Designing a nanobody against a YueH-like protein

The binder covers a largely helical surface of the YueH-like protein from Salinicoccus, where acidic side chains lie among hydrophobic patches and a pair of arginines. All structures and effects on binding described here come from computation, and none has been tested by experiment.

The target sequence, possibly one domain of the protein: MLQIQTSINDARMPVFIFPHEERNTYIVSIPDMNFSLEYSRALTEADQAEEIVLHLFNVMDEAACEAVARDITRATSTK

The starting nanobody: QVQLVESGGGSVQPGESLRLSCQASGRIFSSLVIAWYRQAPGKQRELVARISKNGGIKYGDSAWGRFTISRDNTRNTVYLQMTSLNVEDTAVYYCNGKLFVYVGDLIIYDYWGRGTQVTVSS

Predicted structure:
Amino acid sequence: MLQIQTSINDARMPVFIFPHEERNTYIVSIPDMNFSLEYSRALTEADQAEEIVLHLFNVMDEAACEAVARDITRATSTK
Amino acid sequence: QVQLVESGGGSVQPGESLRLSCQASGRIFSSLVIAWYRQAPGKQRELVARISKNGGIKYGDSAWGRFTISRDNTRNTVYLQMTSLNVEDTAVYYCNGKLFVYVGDLIIYDYWGRGTQVTVSS
């Protein structure tokens, strides 16, 4: 499990990232936003970022979505 | 280089329909996330609809179930079908394309068309 900090509207909040080995996915949780998402680890990093951004649009504005997606993809690309 | 060209704007009466088109150049069309934004005088630009390269759709609040976005990869075109138009829909409508690139880090390129005017008045 990875845990990172991200900034949304100048508030720092934790993001939890679970690699699900059997399903070959990441499960992302942002409890402070009541948000969770599962997406394939087989996607390229760019396609993973796209998936994250498009789902985050439901809970935050566009600039925040892109920043949070960047933080998440940085964390998953360095493991 | 990406070029986005909007068409289909014009003047209509309340209750009528318009279909906007956004055509992107070249082979990268299939790699773009395409969206329609609009901006009325004195207001902030707002999302109307977005369609991913895989067909996933998100509508902005302004669409209110009246608008439909669709993608035709054979024509390199994204459409916005607008129905039941009202005066509050008067705005310049912009086509936006996003390209997600990962080269050591995430880079998101934004491409914008020049806009097409939609005017709804009696």

Numbering is sequential along each chain, with no antibody scheme. Substitutions are always in the binder. Each variant is made from, and compared with, the parent sequence, meaning the best design so far.

What does Val101Trp + Asp105Tyr + Ile108Arg do to CDR3? Val101 grazes target Ala46, Asp105 forms a salt bridge with target Arg74, and Ile108 rests against target Glu66.

Result: A large predicted loss, with no reliable binding pose. Added bulk and the removal of an acid beside the target's arginines are both possible causes.

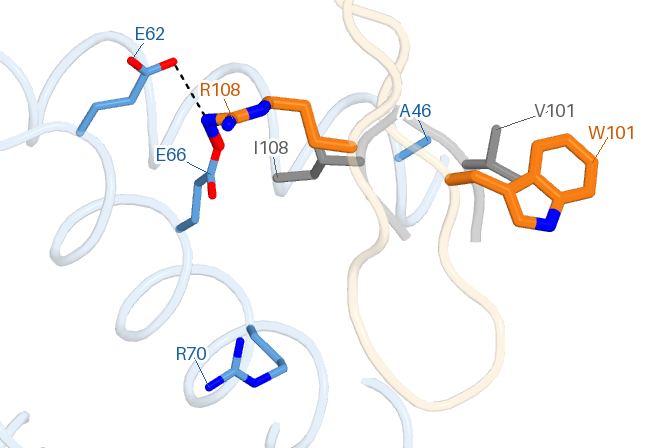
Ile108Arg and Val101Trp near target Ala46, Glu62, Glu66 and Arg70, with old side chains gray, new ones orange and target residues blue. The close-ups each come from a single predicted structure, whose polar contacts are dashed; the description keeps to bonds found in a majority of the models.

How does Val33Lys + Lys53Val + Lys58Tyr + Leu106Tyr fare? Val33 (CDR1) touches target Glu50. In CDR2, Lys53 pairs with target Asp47 and Glu50, and Lys58 hydrogen-bonds to target Asn58. Leu106 (CDR3) lies against target Ala49, Ala69 and Arg70.

Result: The calculation strongly disfavors it and finds no dependable pose. Tyrosine may be too large for the Leu106 site, though any of the four could be responsible.

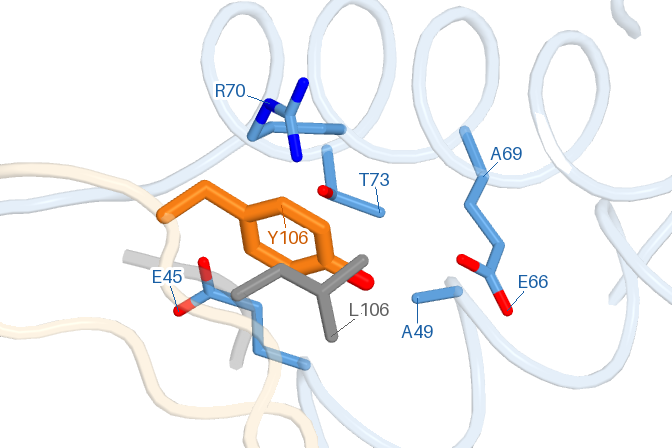
Leu106Tyr near target Ala49, Ala69 and Arg70.

What about Lys53Arg + Ile108Trp, which enlarges the residues meeting target Asp47, Glu50 and Glu66?

Result: This variant is predicted to bind far more weakly. Arg53 pairs only with target Asp47, while Trp108 still touches target Glu66. Binder Lys58 and Tyr102 also lose contacts, suggesting that the added bulk shifts the fit.

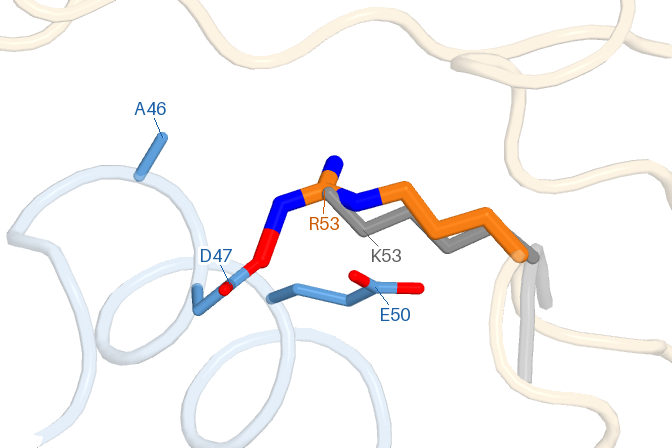
Lys53Arg near target Ala46, Asp47 and Glu50.

What follows from Arg50Lys + Lys53Arg + Tyr102Arg + Asp105Trp? Arg50 (CDR2) leans on target Phe57, and Tyr102 (CDR3) covers target Glu45, Ala46 and Ser77. Lys53 and Asp105 hold their salt bridges.

Result: The modelled interface deteriorates sharply, leaving no trustworthy pose. Gaining a positive charge and losing a negative one near target Arg74 may contribute.

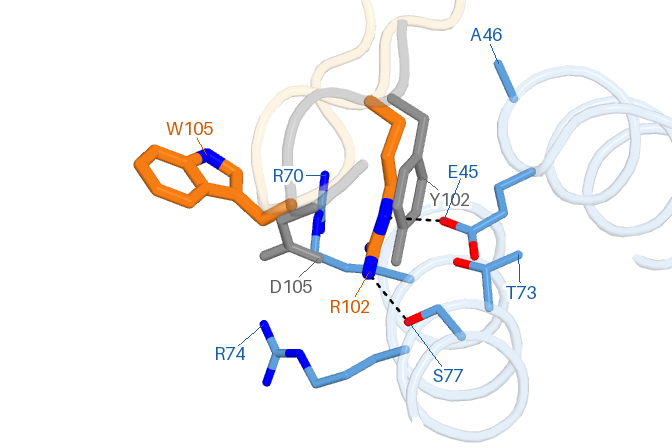
Tyr102Arg and Asp105Trp near target Glu45, Arg70, Arg74 and Ser77.

How is Lys58Arg + Val101Phe + Leu106Ile received, at positions touching target Asn58, Ala46 and the Ala49, Ala69 and Arg70 patch, respectively?

Result: It is computed to be unfavorable. Arg58 bonds to target His55 instead, Phe101 still only grazes target Ala46, and binder Tyr102 loses its hydrogen bond to target Ser77. Ile106 reaches target Thr73 but leaves Ala69, so its branching may suit the patch less well.

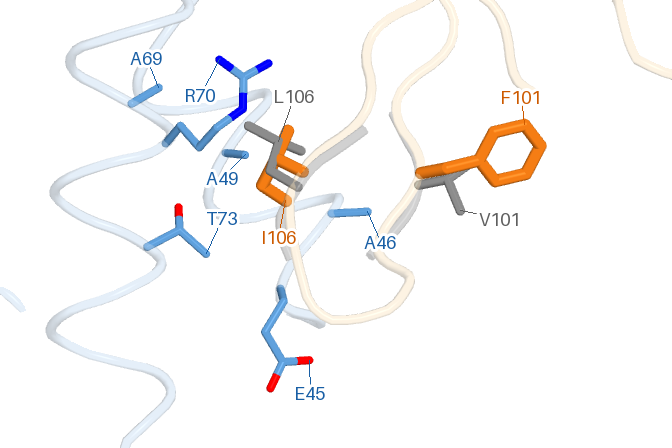
Leu106Ile and Val101Phe near target Ala46, Ala49, Ala69 and Thr73.

What happens with Arg50Glu + Lys53Ser, replacing the CDR2 residues that meet target Phe57, Asp47 and Glu50?

Result: Much weaker binding is predicted, and the pose is uncertain. Two positive charges give way to one negative charge, which probably sits badly against this acidic stretch.

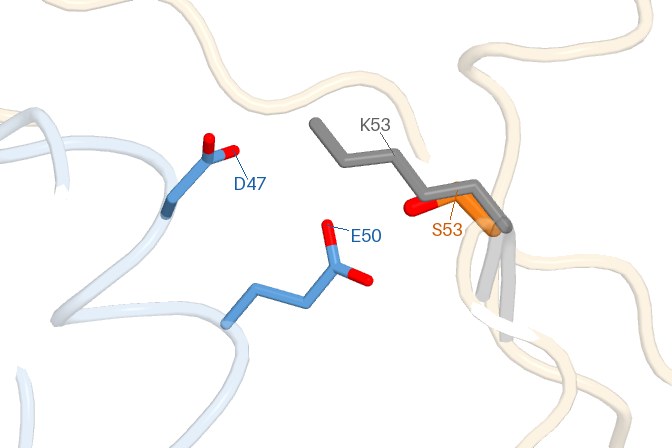
Lys53Ser near target Asp47 and Glu50, with the variant laid onto the earlier design's pose.

What does Asn54Arg + Tyr102Phe + Tyr109Ile bring? Asn54 (CDR2) and Tyr109 (CDR3) have no consistent partner, while Tyr102 lies on target Glu45 and Ala46 and hydrogen-bonds to Ser77.

Result: A predicted gain, making this the parent sequence. Arg54 forms salt bridges with target Asp47, Glu50 and Glu51. Phe102 gives up the hydrogen bond but adds packing on target Thr73, and Ile109 stays out of contact. Charge pairing or ring packing could explain the gain.

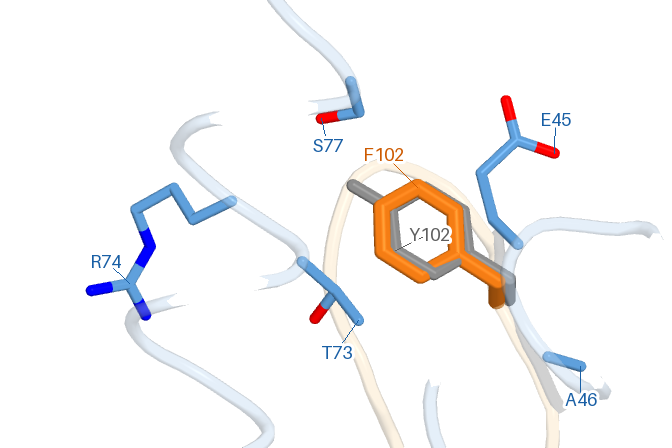
Tyr102Phe near target Glu45, Ala46, Thr73 and Ser77.

Where does Ser52Phe + Lys53Arg + Lys98Tyr lead? Ser52 (CDR2) brushes target Glu50 and Leu54, Lys53 pairs with target Asp47 and Glu50, and Lys98 (CDR3) with target Glu62 and Glu66.

Result: The calculation disfavors it. Phe52 adds packing on target Glu50, Val53 and Leu54, and Arg53 keeps both salt bridges. Tyr98, however, trades two salt bridges for a hydrogen bond to target Glu62, and binder Arg54 loses target Asp47. Lost charge pairing may outweigh the extra packing.

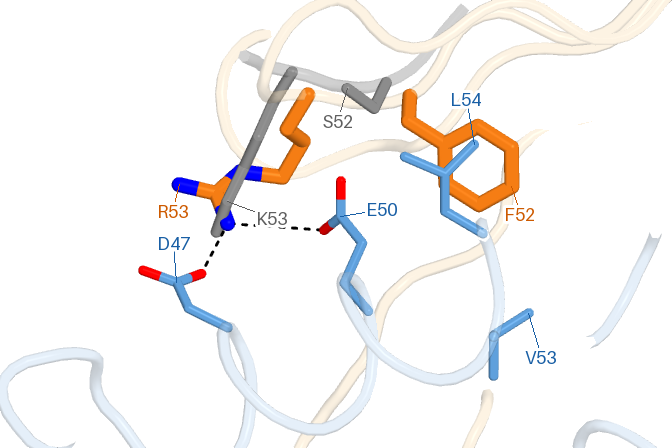
Lys53Arg and Ser52Phe near target Asp47, Glu50, Val53 and Leu54.

What is the effect of Val33Tyr + Ile108Gly? Val33 now touches target Glu50 and Leu54, and Ile108 meets target Glu66.

Result: The pair is computed to be highly unfavorable. Tyr33 contacts target Val53 in place of Leu54, and Gly108 offers target Glu66 only a backbone hydrogen bond. Binder Phe100 and Phe102 each lose an alanine contact, hinting that CDR3 is displaced.

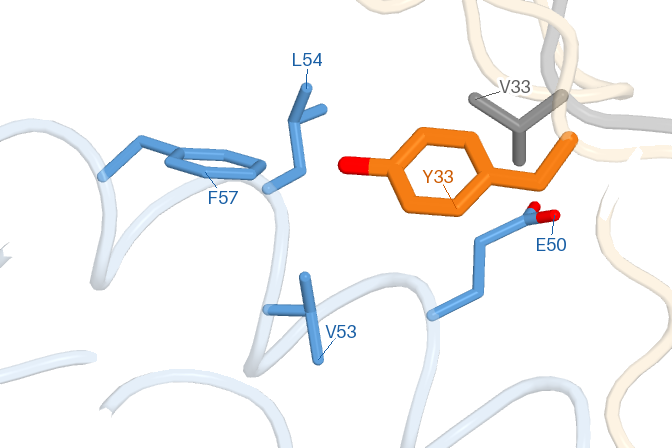
Val33Tyr near target Glu50, Val53, Leu54 and Phe57.

What comes of Val33Asp + Arg54Lys + Phe100Pro + Phe102Leu? Val33 and Arg54 both face target Glu50. Phe100 (CDR3) covers target Ala46, Ala49, Glu50 and Val53, and Phe102 spans target Glu45 to Ser77.

Result: The predicted loss is severe, and no convincing pose emerges. Two aromatic rings disappear and an acid is placed by target Glu50, either of which could be costly.

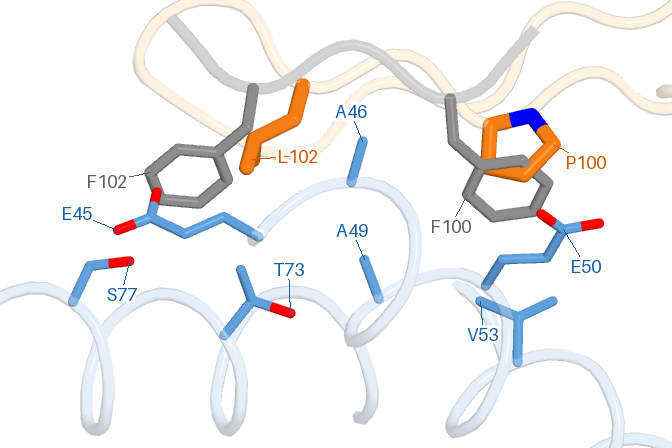
Phe102Leu and Phe100Pro near target Glu45, Ala49, Val53 and Thr73.

How does Asp105Gly + Leu106Ile compare? Both old residues touch target Arg70; Asp105 also pairs with target Arg74, and Leu106 covers target Ala49 and Ala69.

Result: The modelled interface deteriorates greatly. Gly105 has no lasting contact, Ile106 again misses target Ala69, and binder Phe102 loses target Ala46 and Thr73. Losing the salt bridge and the leucine's fit probably loosens the loop.

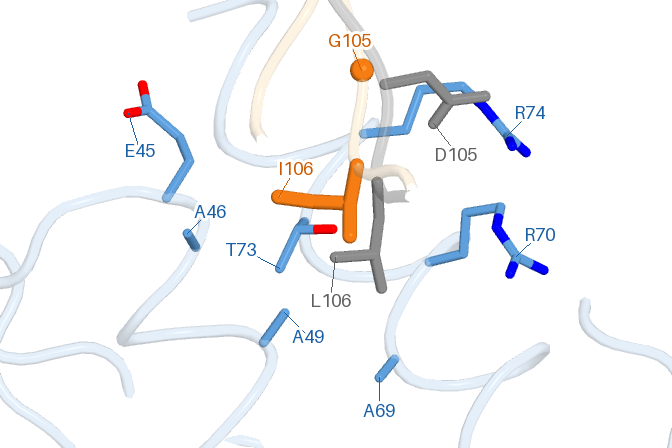
Leu106Ile and Asp105Gly near target Ala49, Ala69, Arg70 and Arg74.

What about Arg54Asn + Ile108Val, altering the arginine paired with target Asp47, Glu50 and Glu51 and the isoleucine on target Glu66?

Result: Predicted binding is essentially unchanged, and the parent sequence stays. Asn54 makes no regular contact, while Val108 still meets target Glu66. Unless valine compensates, the Arg54 salt bridges seem to add little, pointing to Phe102 or Ile109 for the earlier gain.

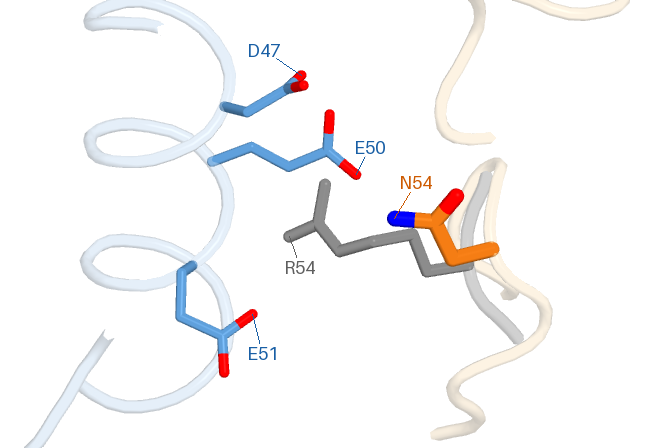
Arg54Asn near target Asp47, Glu50 and Glu51.

How does Val33Ile + Phe102Ile + Asp105Glu + Ile108Leu perform? The old residues meet, in order, target Glu50 and Leu54; Glu45, Ala46, Thr73 and Ser77; Arg70 and Arg74; and Glu66.

Result: It is predicted to bind much more weakly. Ile33, Glu105 and Leu108 keep those partners, but Ile102 no longer reaches target Thr73 or Ser77. Binder Arg54 and Lys98 each lose a salt bridge. The missing ring is a plausible cause.

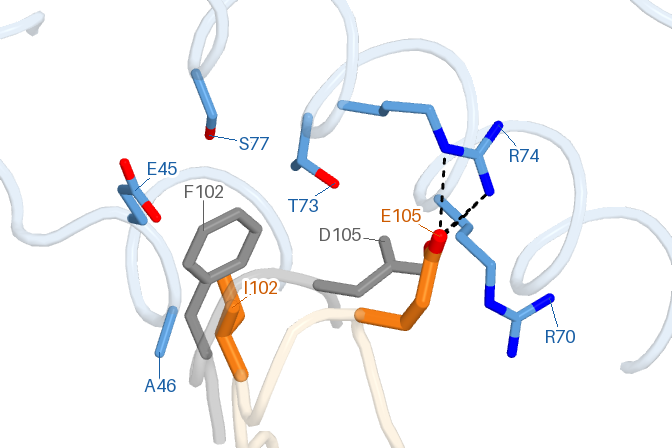
Phe102Ile and Asp105Glu near target Glu45, Thr73, Arg74 and Ser77.

What does Ser31Asp + Ser52Thr change? Ser31 (CDR1) has no consistent partner, and Ser52 only brushes target Glu50 and Leu54.

Result: The calculation favors it, and it becomes the parent sequence. Thr52 settles against target Leu54, perhaps through its extra methyl group, and binder Lys58 gains contact with target Phe57. Asp31 just grazes target Glu50, which suggests no obvious benefit.

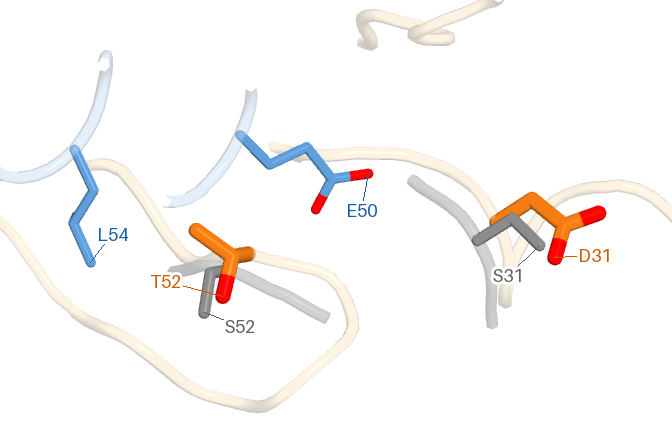
Ser52Thr and Ser31Asp near target Glu50 and Leu54.

What happens with Lys53Thr + Lys58Ile + Asp105Glu + Asp110Glu? Lys53 pairs with target Asp47 and Glu50, Lys58 meets target Phe57 and Asn58, and Asp105 pairs with target Arg74. Asp110 (CDR3) currently lacks a stable contact.

Result: The modelled interface improves, and all four are carried forward. Thr53 hydrogen-bonds to target Glu50 through backbone and side chain, and Ile58 lies against target Leu54. The longer Glu105 forms salt bridges with both target Arg70 and Arg74. These contacts may outweigh Glu110 sitting near the like-charged target Glu62.

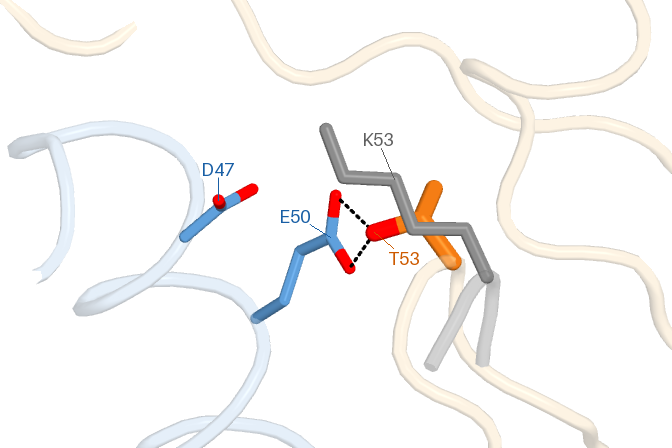
Lys53Thr near target Asp47 and Glu50.

What does Thr52Asn + Phe100Leu + Val101Ala do? Thr52 rests on target Leu54, Phe100 covers target Ala49, Glu50 and Val53, and Val101 grazes target Ala46.

Result: A large predicted loss. Asn52 and Leu100 touch only target Glu50, and Ala101 falls out of contact. Binder Arg50 and Arg54 gain salt bridges, but these apparently cannot replace the hydrophobic packing.

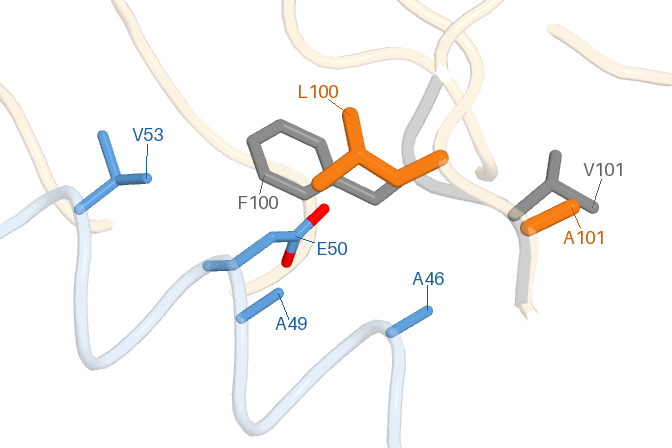
Phe100Leu and Val101Ala near target Ala46, Ala49, Glu50 and Val53.

The best design overall combines Ser31Asp + Ser52Thr + Lys53Thr + Asn54Arg + Lys58Ile + Tyr102Phe + Asp105Glu + Tyr109Ile + Asp110Glu. It is predicted to bind far more tightly than the start, with a confidently modelled interface.

Its sequence: QVQLVESGGGSVQPGESLRLSCQASGRIFSDLVIAWYRQAPGKQRELVARITTRGGIIYGDSAWGRFTISRDNTRNTVYLQMTSLNVEDTAVYYCNGKLFVFVGELIIIEYWGRGTQVTVSS

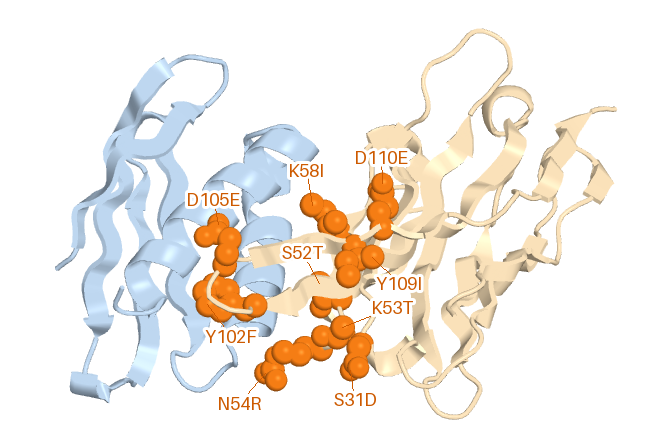
The final complex, with the target pale blue, the binder pale orange and side chains that differ from the start as orange spheres.

What does this target want from a binder? Substitutions came in groups, so individual preferences are inferences. The predictions favor phenylalanine at binder position 100, over target Ala49 and Val53, and at 102, reaching target Thr73 and Ser77. They favor leucine at 106, against target Ala49 and Ala69, and modest branched side chains at 33, 52, 58 and 108, with Thr52 and Ile58 covering target Leu54.

Among polar contacts, they favor Lys98 facing target Glu62 and Glu66, Arg50 by target Phe57 and Glu62, and an acid at 105 facing target Arg70 and Arg74. Threonine at 53 can serve target Glu50 without a charge, and Arg54 appears optional. The calculations argue against shrinking the two rings, putting bulky aromatics at 33, 106 or 108, removing the charge at 98 or 105, and placing acids at 33 or 50.